# Editing a minibinder against a phosphate transport regulator

The target is a phosphate transport regulator from Acidobacteriota, and the sequence used here may be just one domain of it.

Target sequence: MFSVMPQDRSFFDHFEQLGKCLVVVSDQLAGSMNLWPGTNGHVAKMEQSRHEAHRVMRETLLRLDTAFITPFDREDILELTSRIYEAIAVIATAGRRMELYRLEEMHPSLRTHTTAIDTMASEISATLNRLRKKAKLSELRGNLDEIGRQEEAARQSRDKFLLELYSGQPDPISVMKKREVHDLMLEAIYLLDNLGRTIERILLKND

The starting minibinder, 80 residues long: NAERDEREVRRLLRATRAADRAGRPDAIIMAVRLYARALRHRDQSRDDGNPDAERRFGSILRQLKRLADSIARSQARARQ

The site lies on the target's helices. It mixes nonpolar and aromatic residues, such as M57, L61, L62, L78 and Y85, with charged ones, such as R58, E79, R83 and E86. The binder meets it with its second and third helices.

No measurements enter this document: all structures and outcomes are computed. Each variant is made from, and compared with, the best design so far, called the incumbent.

## 1. I29→D

Binder residue I29, on helix 2, rests against the target's H54, M57 and Y85. For binding to the target, I29→D is predicted to be strongly detrimental. The variant cannot be placed reliably on the target. Trading nonpolar contact for a charge may cost more than the starting interface can absorb.

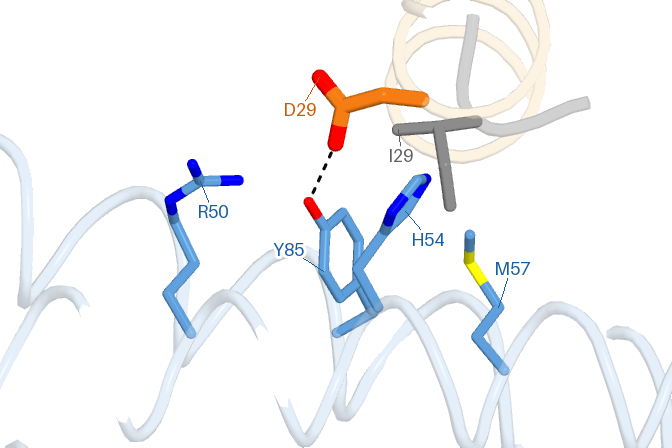
The I29→D edit, with the old side chain in gray, the new one in orange and target residues R50, H54, M57 and Y85 in blue. In every panel, a dashed line is a polar contact in that particular model; the description keeps to bonds found in a majority of the models.

## 2. R33→Q

One turn along, the binder's R33 touches target Y85 and forms a salt bridge with target E86. The modelled interaction between the target and the R33→Q variant suffers greatly. No dependable complex emerges. Glutamine is shorter and uncharged, so it plausibly gives up both reach and electrostatic attraction.

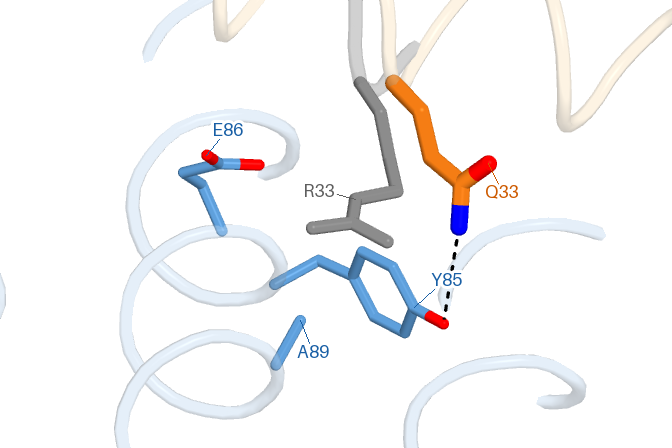
The R33→Q edit beside target Y85, E86 and A89.

## 3. Y35→R

The binder is changed by Y35→R, replacing a helix 2 ring that lies against target L78 and E79. What follows for predicted binding is severe impairment. The binding geometry becomes uncertain. A flexible, charged arginine is probably a poor substitute for a flat ring next to leucine.

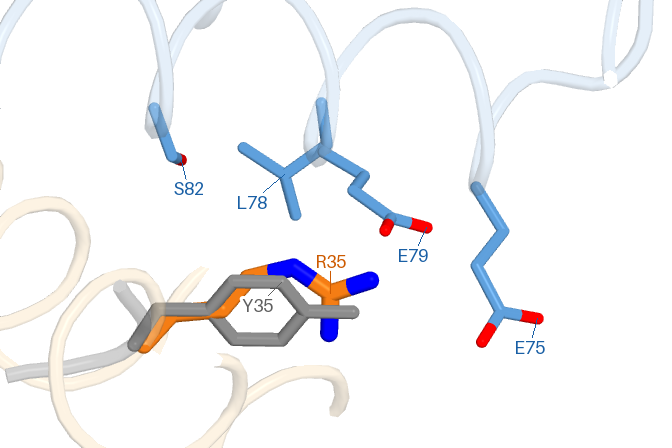
The Y35→R edit with target E75, L78, E79 and S82.

## 4. I29→N

This edit returns to the binder isoleucine that contacts target H54, M57 and Y85. For binding, I29→N is computed to be highly detrimental. The variant has no trustworthy placement. Since asparagine is neutral, charge alone is unlikely to explain variant 1; the starting design may depend on the isoleucine's packing.

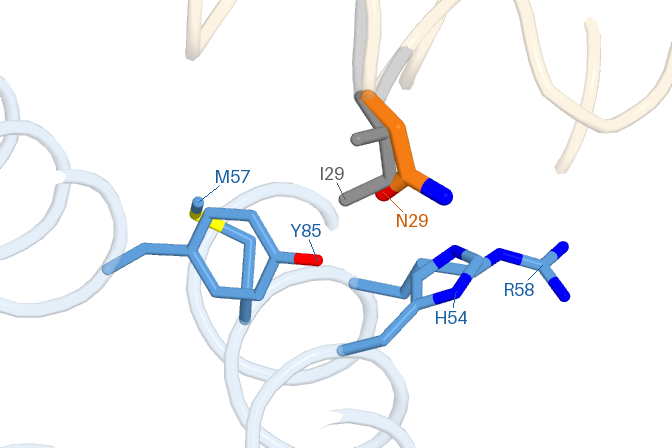
The I29→N variant laid onto the earlier design's pose, with target H54, M57, R58 and Y85.

## 5. A36→S

The binder's small A36, on helix 2, sits against target S82 and E86. The predicted interaction with the A36→S variant suffers badly. Its position on the target is unresolved, so no contacts explain the loss. In this background, the hydroxyl may shed water without gaining a partner.

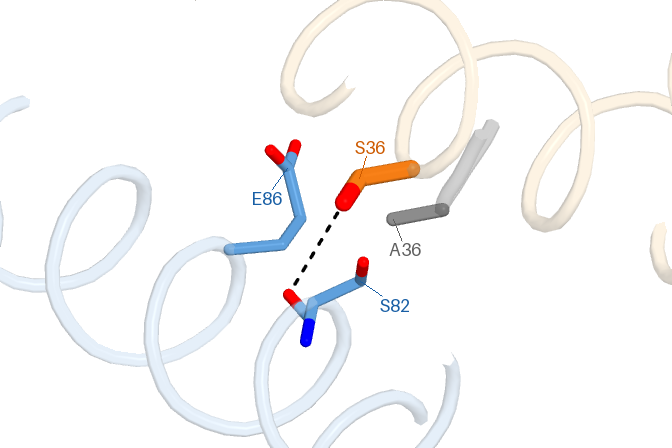
The A36→S edit next to target S82 and E86.

## 6. L39→K

The binder is changed by L39→K, where the helix 2 leucine leans on target E79 and R83. What follows is a large impairment of expected binding. No convincing bound arrangement appears. Lysine could in principle pair with E79, but it may also bring its positive charge too near R83.

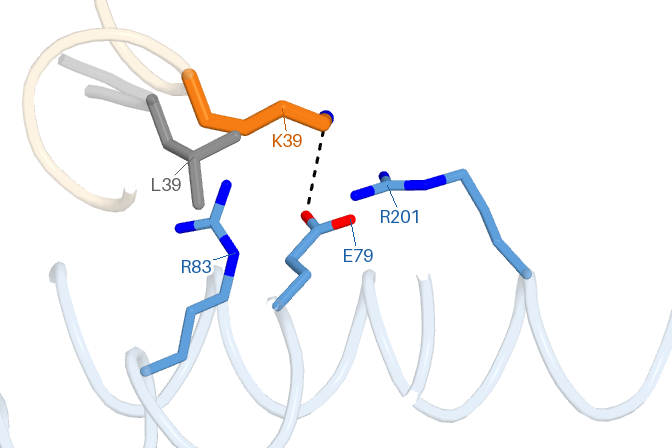
The L39→K edit among target E79, R83 and R201.

## 7. A76→W

On the binder's helix 3, A76 only grazes target L62. For predicted binding, A76→W is detrimental, and the starting design remains the incumbent. The tryptophan does settle against L62, so the contacts leave the decline unexplained. Added contact need not mean a better design.

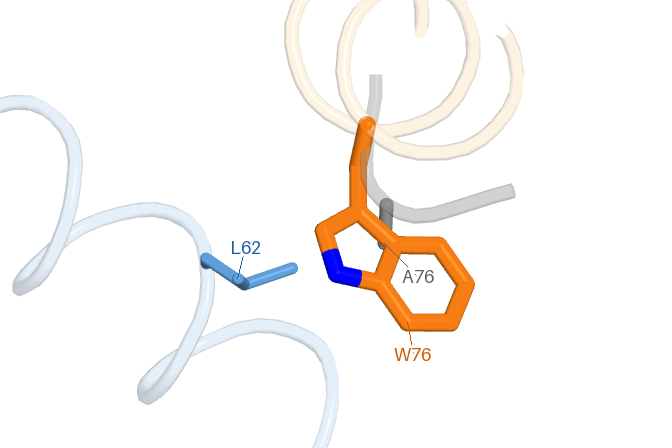
The A76→W edit beside target L62.

## 8. L39→S

This edit again replaces the binder leucine lying against target E79 and R83. The modelled interaction with the L39→S variant benefits greatly, and it becomes the incumbent.

Serine keeps contact with E79 and hydrogen bonds to R83, including through the backbone. Binder Y35 also gains contact with target S82. A small, neutral, polar residue seems to suit this charged patch, offering hydrogen bonds without the bulk of leucine or the charge of lysine.

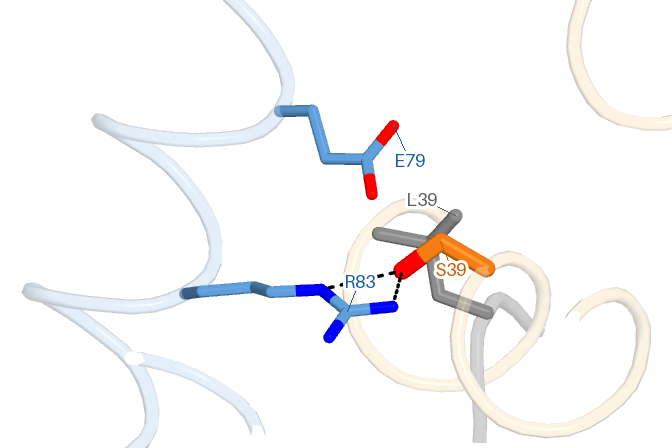
The L39→S edit with target E79 and R83.

## 9. S39→W

The binder is changed by S39→W, replacing the serine that touches target E79 and hydrogen bonds to target R83. What follows for computed binding is heavy impairment, so serine stays. The complex is no longer well defined. A bulky indole likely crowds the patch and forfeits serine's bonding.

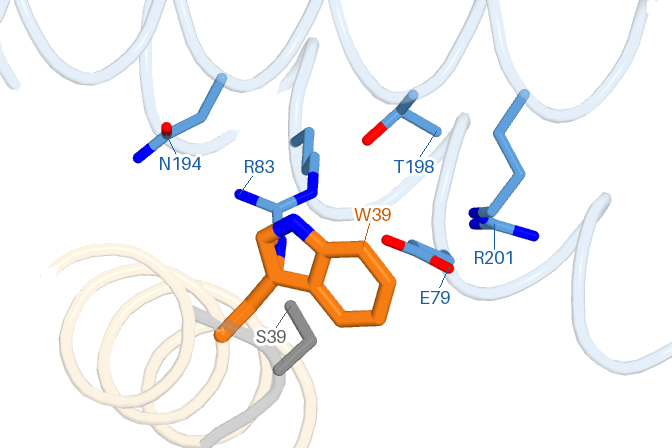
The S39→W edit with target E79, R83, N194, T198 and R201.

## 10. Y35→F

In the incumbent, Y35 contacts target L78, E79 and S82. For binding, Y35→F is predicted to be sharply detrimental. The variant finds no reliable position, although only a hydroxyl is removed. Together with variant 3, this suggests that both ring and hydroxyl matter, though the contacts show no hydrogen bond that would account for it.

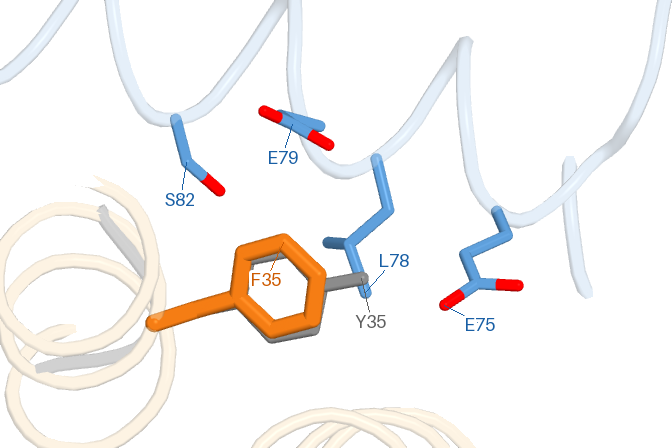
The Y35→F edit near target E75, L78, E79 and S82.

## 11. I29→D

The edit of variant 1 is now made in a binder carrying S39, where I29 still meets target H54, M57 and Y85. The predicted interaction benefits, and this variant becomes the incumbent.

D29 touches target Y85 and hydrogen bonds to it. Elsewhere, binder R40 takes over from binder R33 in the salt bridge to target E86, while coming near the like-charged target R83. Binder R33 gains contact with target A89, and binder Y35 loses its contact with target S82. Perhaps S39 anchors the helix well enough to exchange nonpolar packing for a polar bond. An edit's effect can reverse with its background.

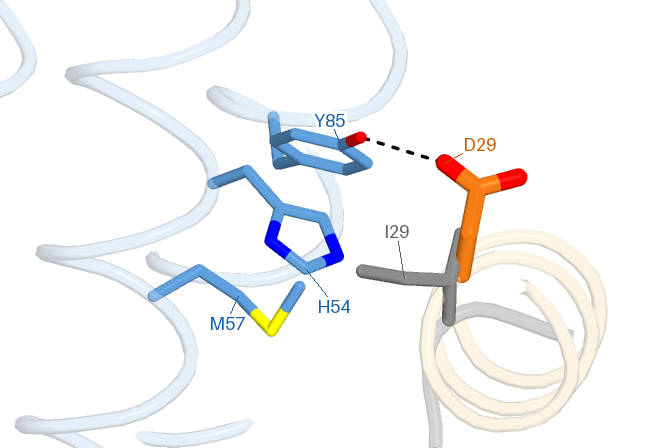
The I29→D edit with target H54, M57 and Y85.

## 12. A36→Y

The binder is changed by A36→Y, at an alanine now nestled against target S82, R83 and E86. What follows for modelled binding is major impairment. No credible docking results, most likely because the helices approach too closely here to admit a ring.

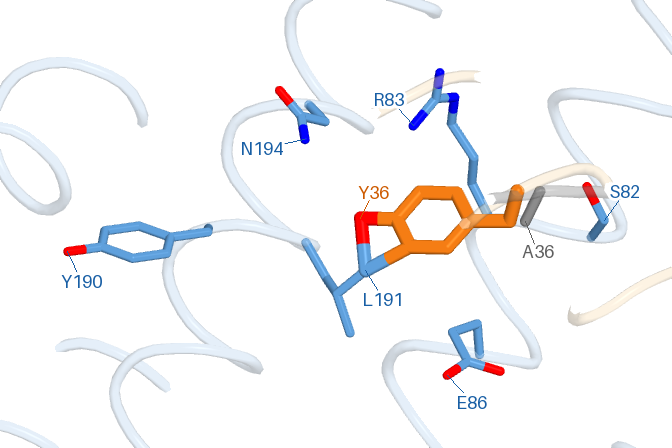
The A36→Y edit with target S82, R83, E86, Y190, L191 and N194.

## 13. A36→S

The same binder alanine, facing target S82, R83 and E86, now becomes serine. For predicted binding, A36→S is roughly neutral, and the incumbent keeps alanine.

Serine retains those neighbors and adds a hydrogen bond to E86, while binder D29 gains a salt bridge to target R50. These gains may only repay the cost of burying a hydroxyl. Compared with variant 5, the current background appears more tolerant.

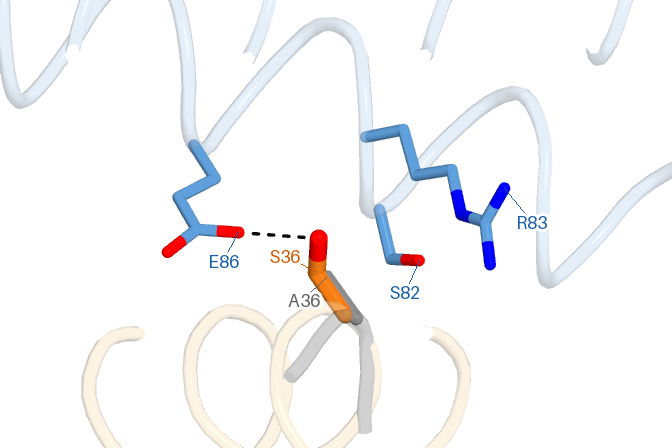
The A36→S edit against target S82, R83 and E86.

## 14. R42→F

Binder R42, on helix 2, forms salt bridges with target E75 and E79. The computed interaction with the R42→F variant suffers severely. Its binding mode cannot be established. Phenylalanine cannot pair with either carboxylate, which probably explains the loss.

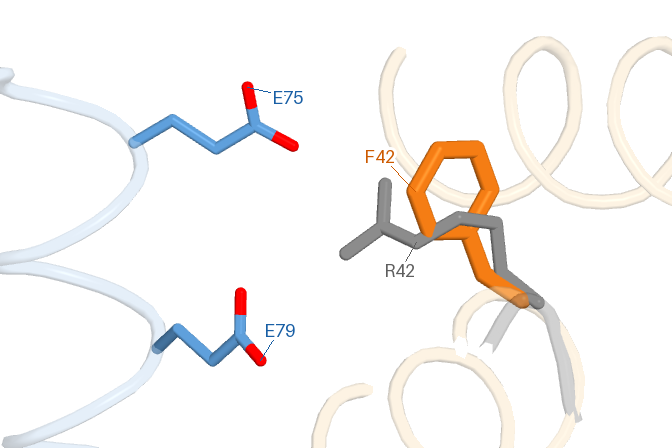
The R42→F variant laid onto the earlier design's pose, with target E75 and E79.

## 15. D43→N

The binder is changed by D43→N, at a helix 2 aspartate that pairs with target R83 but lies near the like-charged target E79. What follows for expected binding is impairment, so aspartate stays.

Asparagine hydrogen bonds to E79, but the salt bridge disappears, and binder R40 loses contact with target Y190. The attraction to R83 seems worth more than relief from repulsion.

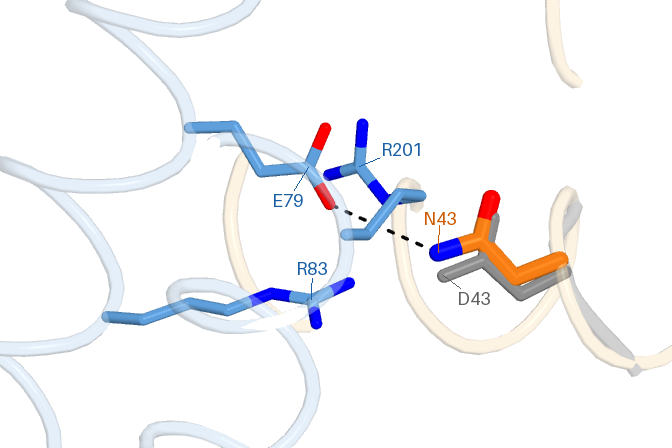
The D43→N edit among target E79, R83 and R201.

## 16. I28→L

Binder I28, on helix 2, lies against target M57, R58 and L61. For binding, I28→L is predicted to be beneficial, and the edit is kept.

Leucine holds on to M57 and R58 and exchanges L61 for target H54. Binder Q75 regains a hydrogen bond to R58, while binder Y35 loses contact with target E79. Moving the side chain's branch away from the backbone may improve the fit, and leucine generally favors helices more than isoleucine does.

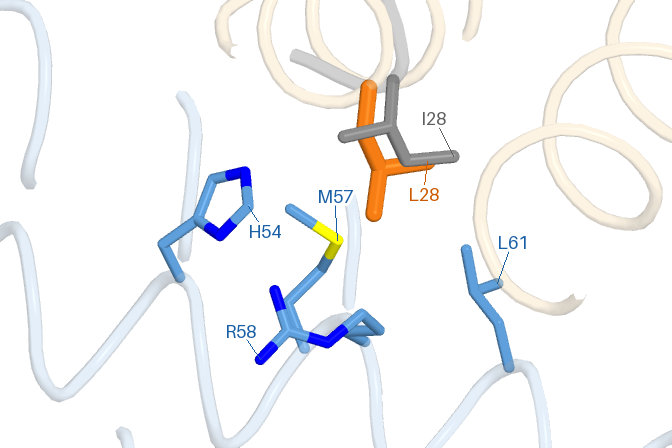
The I28→L edit with target H54, M57, R58 and L61.

## The final design

The best design carries I28→L + I29→D + L39→S. Its predicted binding ranks far above that of the start, and its interface is modelled with confidence.

Final sequence: NAERDEREVRRLLRATRAADRAGRPDALDMAVRLYARASRHRDQSRDDGNPDAERRFGSILRQLKRLADSIARSQARARQ

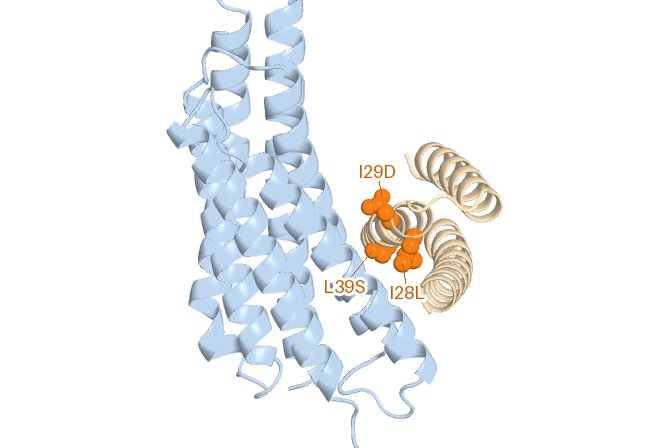
The whole final complex, with the target in pale blue, the binder in pale orange and side chains that differ from the start as orange spheres.

## What this target wants from a binder

The predictions favor an interface carried by binder helix 2, with small residues at its center. Position 39 does best with serine, which bonds to target R83, and much worse with leucine, lysine or tryptophan. Position 36 suits alanine, tolerates serine in the later background and rejects tyrosine.

At one end, the predictions favor leucine at binder position 28, against target H54, M57 and R58. Aspartate at 29 bonds to target Y85, but helps only with S39 in place. Binder R33 and Y35 are best retained, facing target Y85 and L78 respectively.

At the other end, they favor complementary charges: binder R42 for target E79, and binder D43 for target R83. Helix 3 adds supporting contacts, though tryptophan at 76 is disfavored. Overall, the predictions argue against crowding the center, neutralizing these charge pairs or assuming that an edit behaves alike in every background.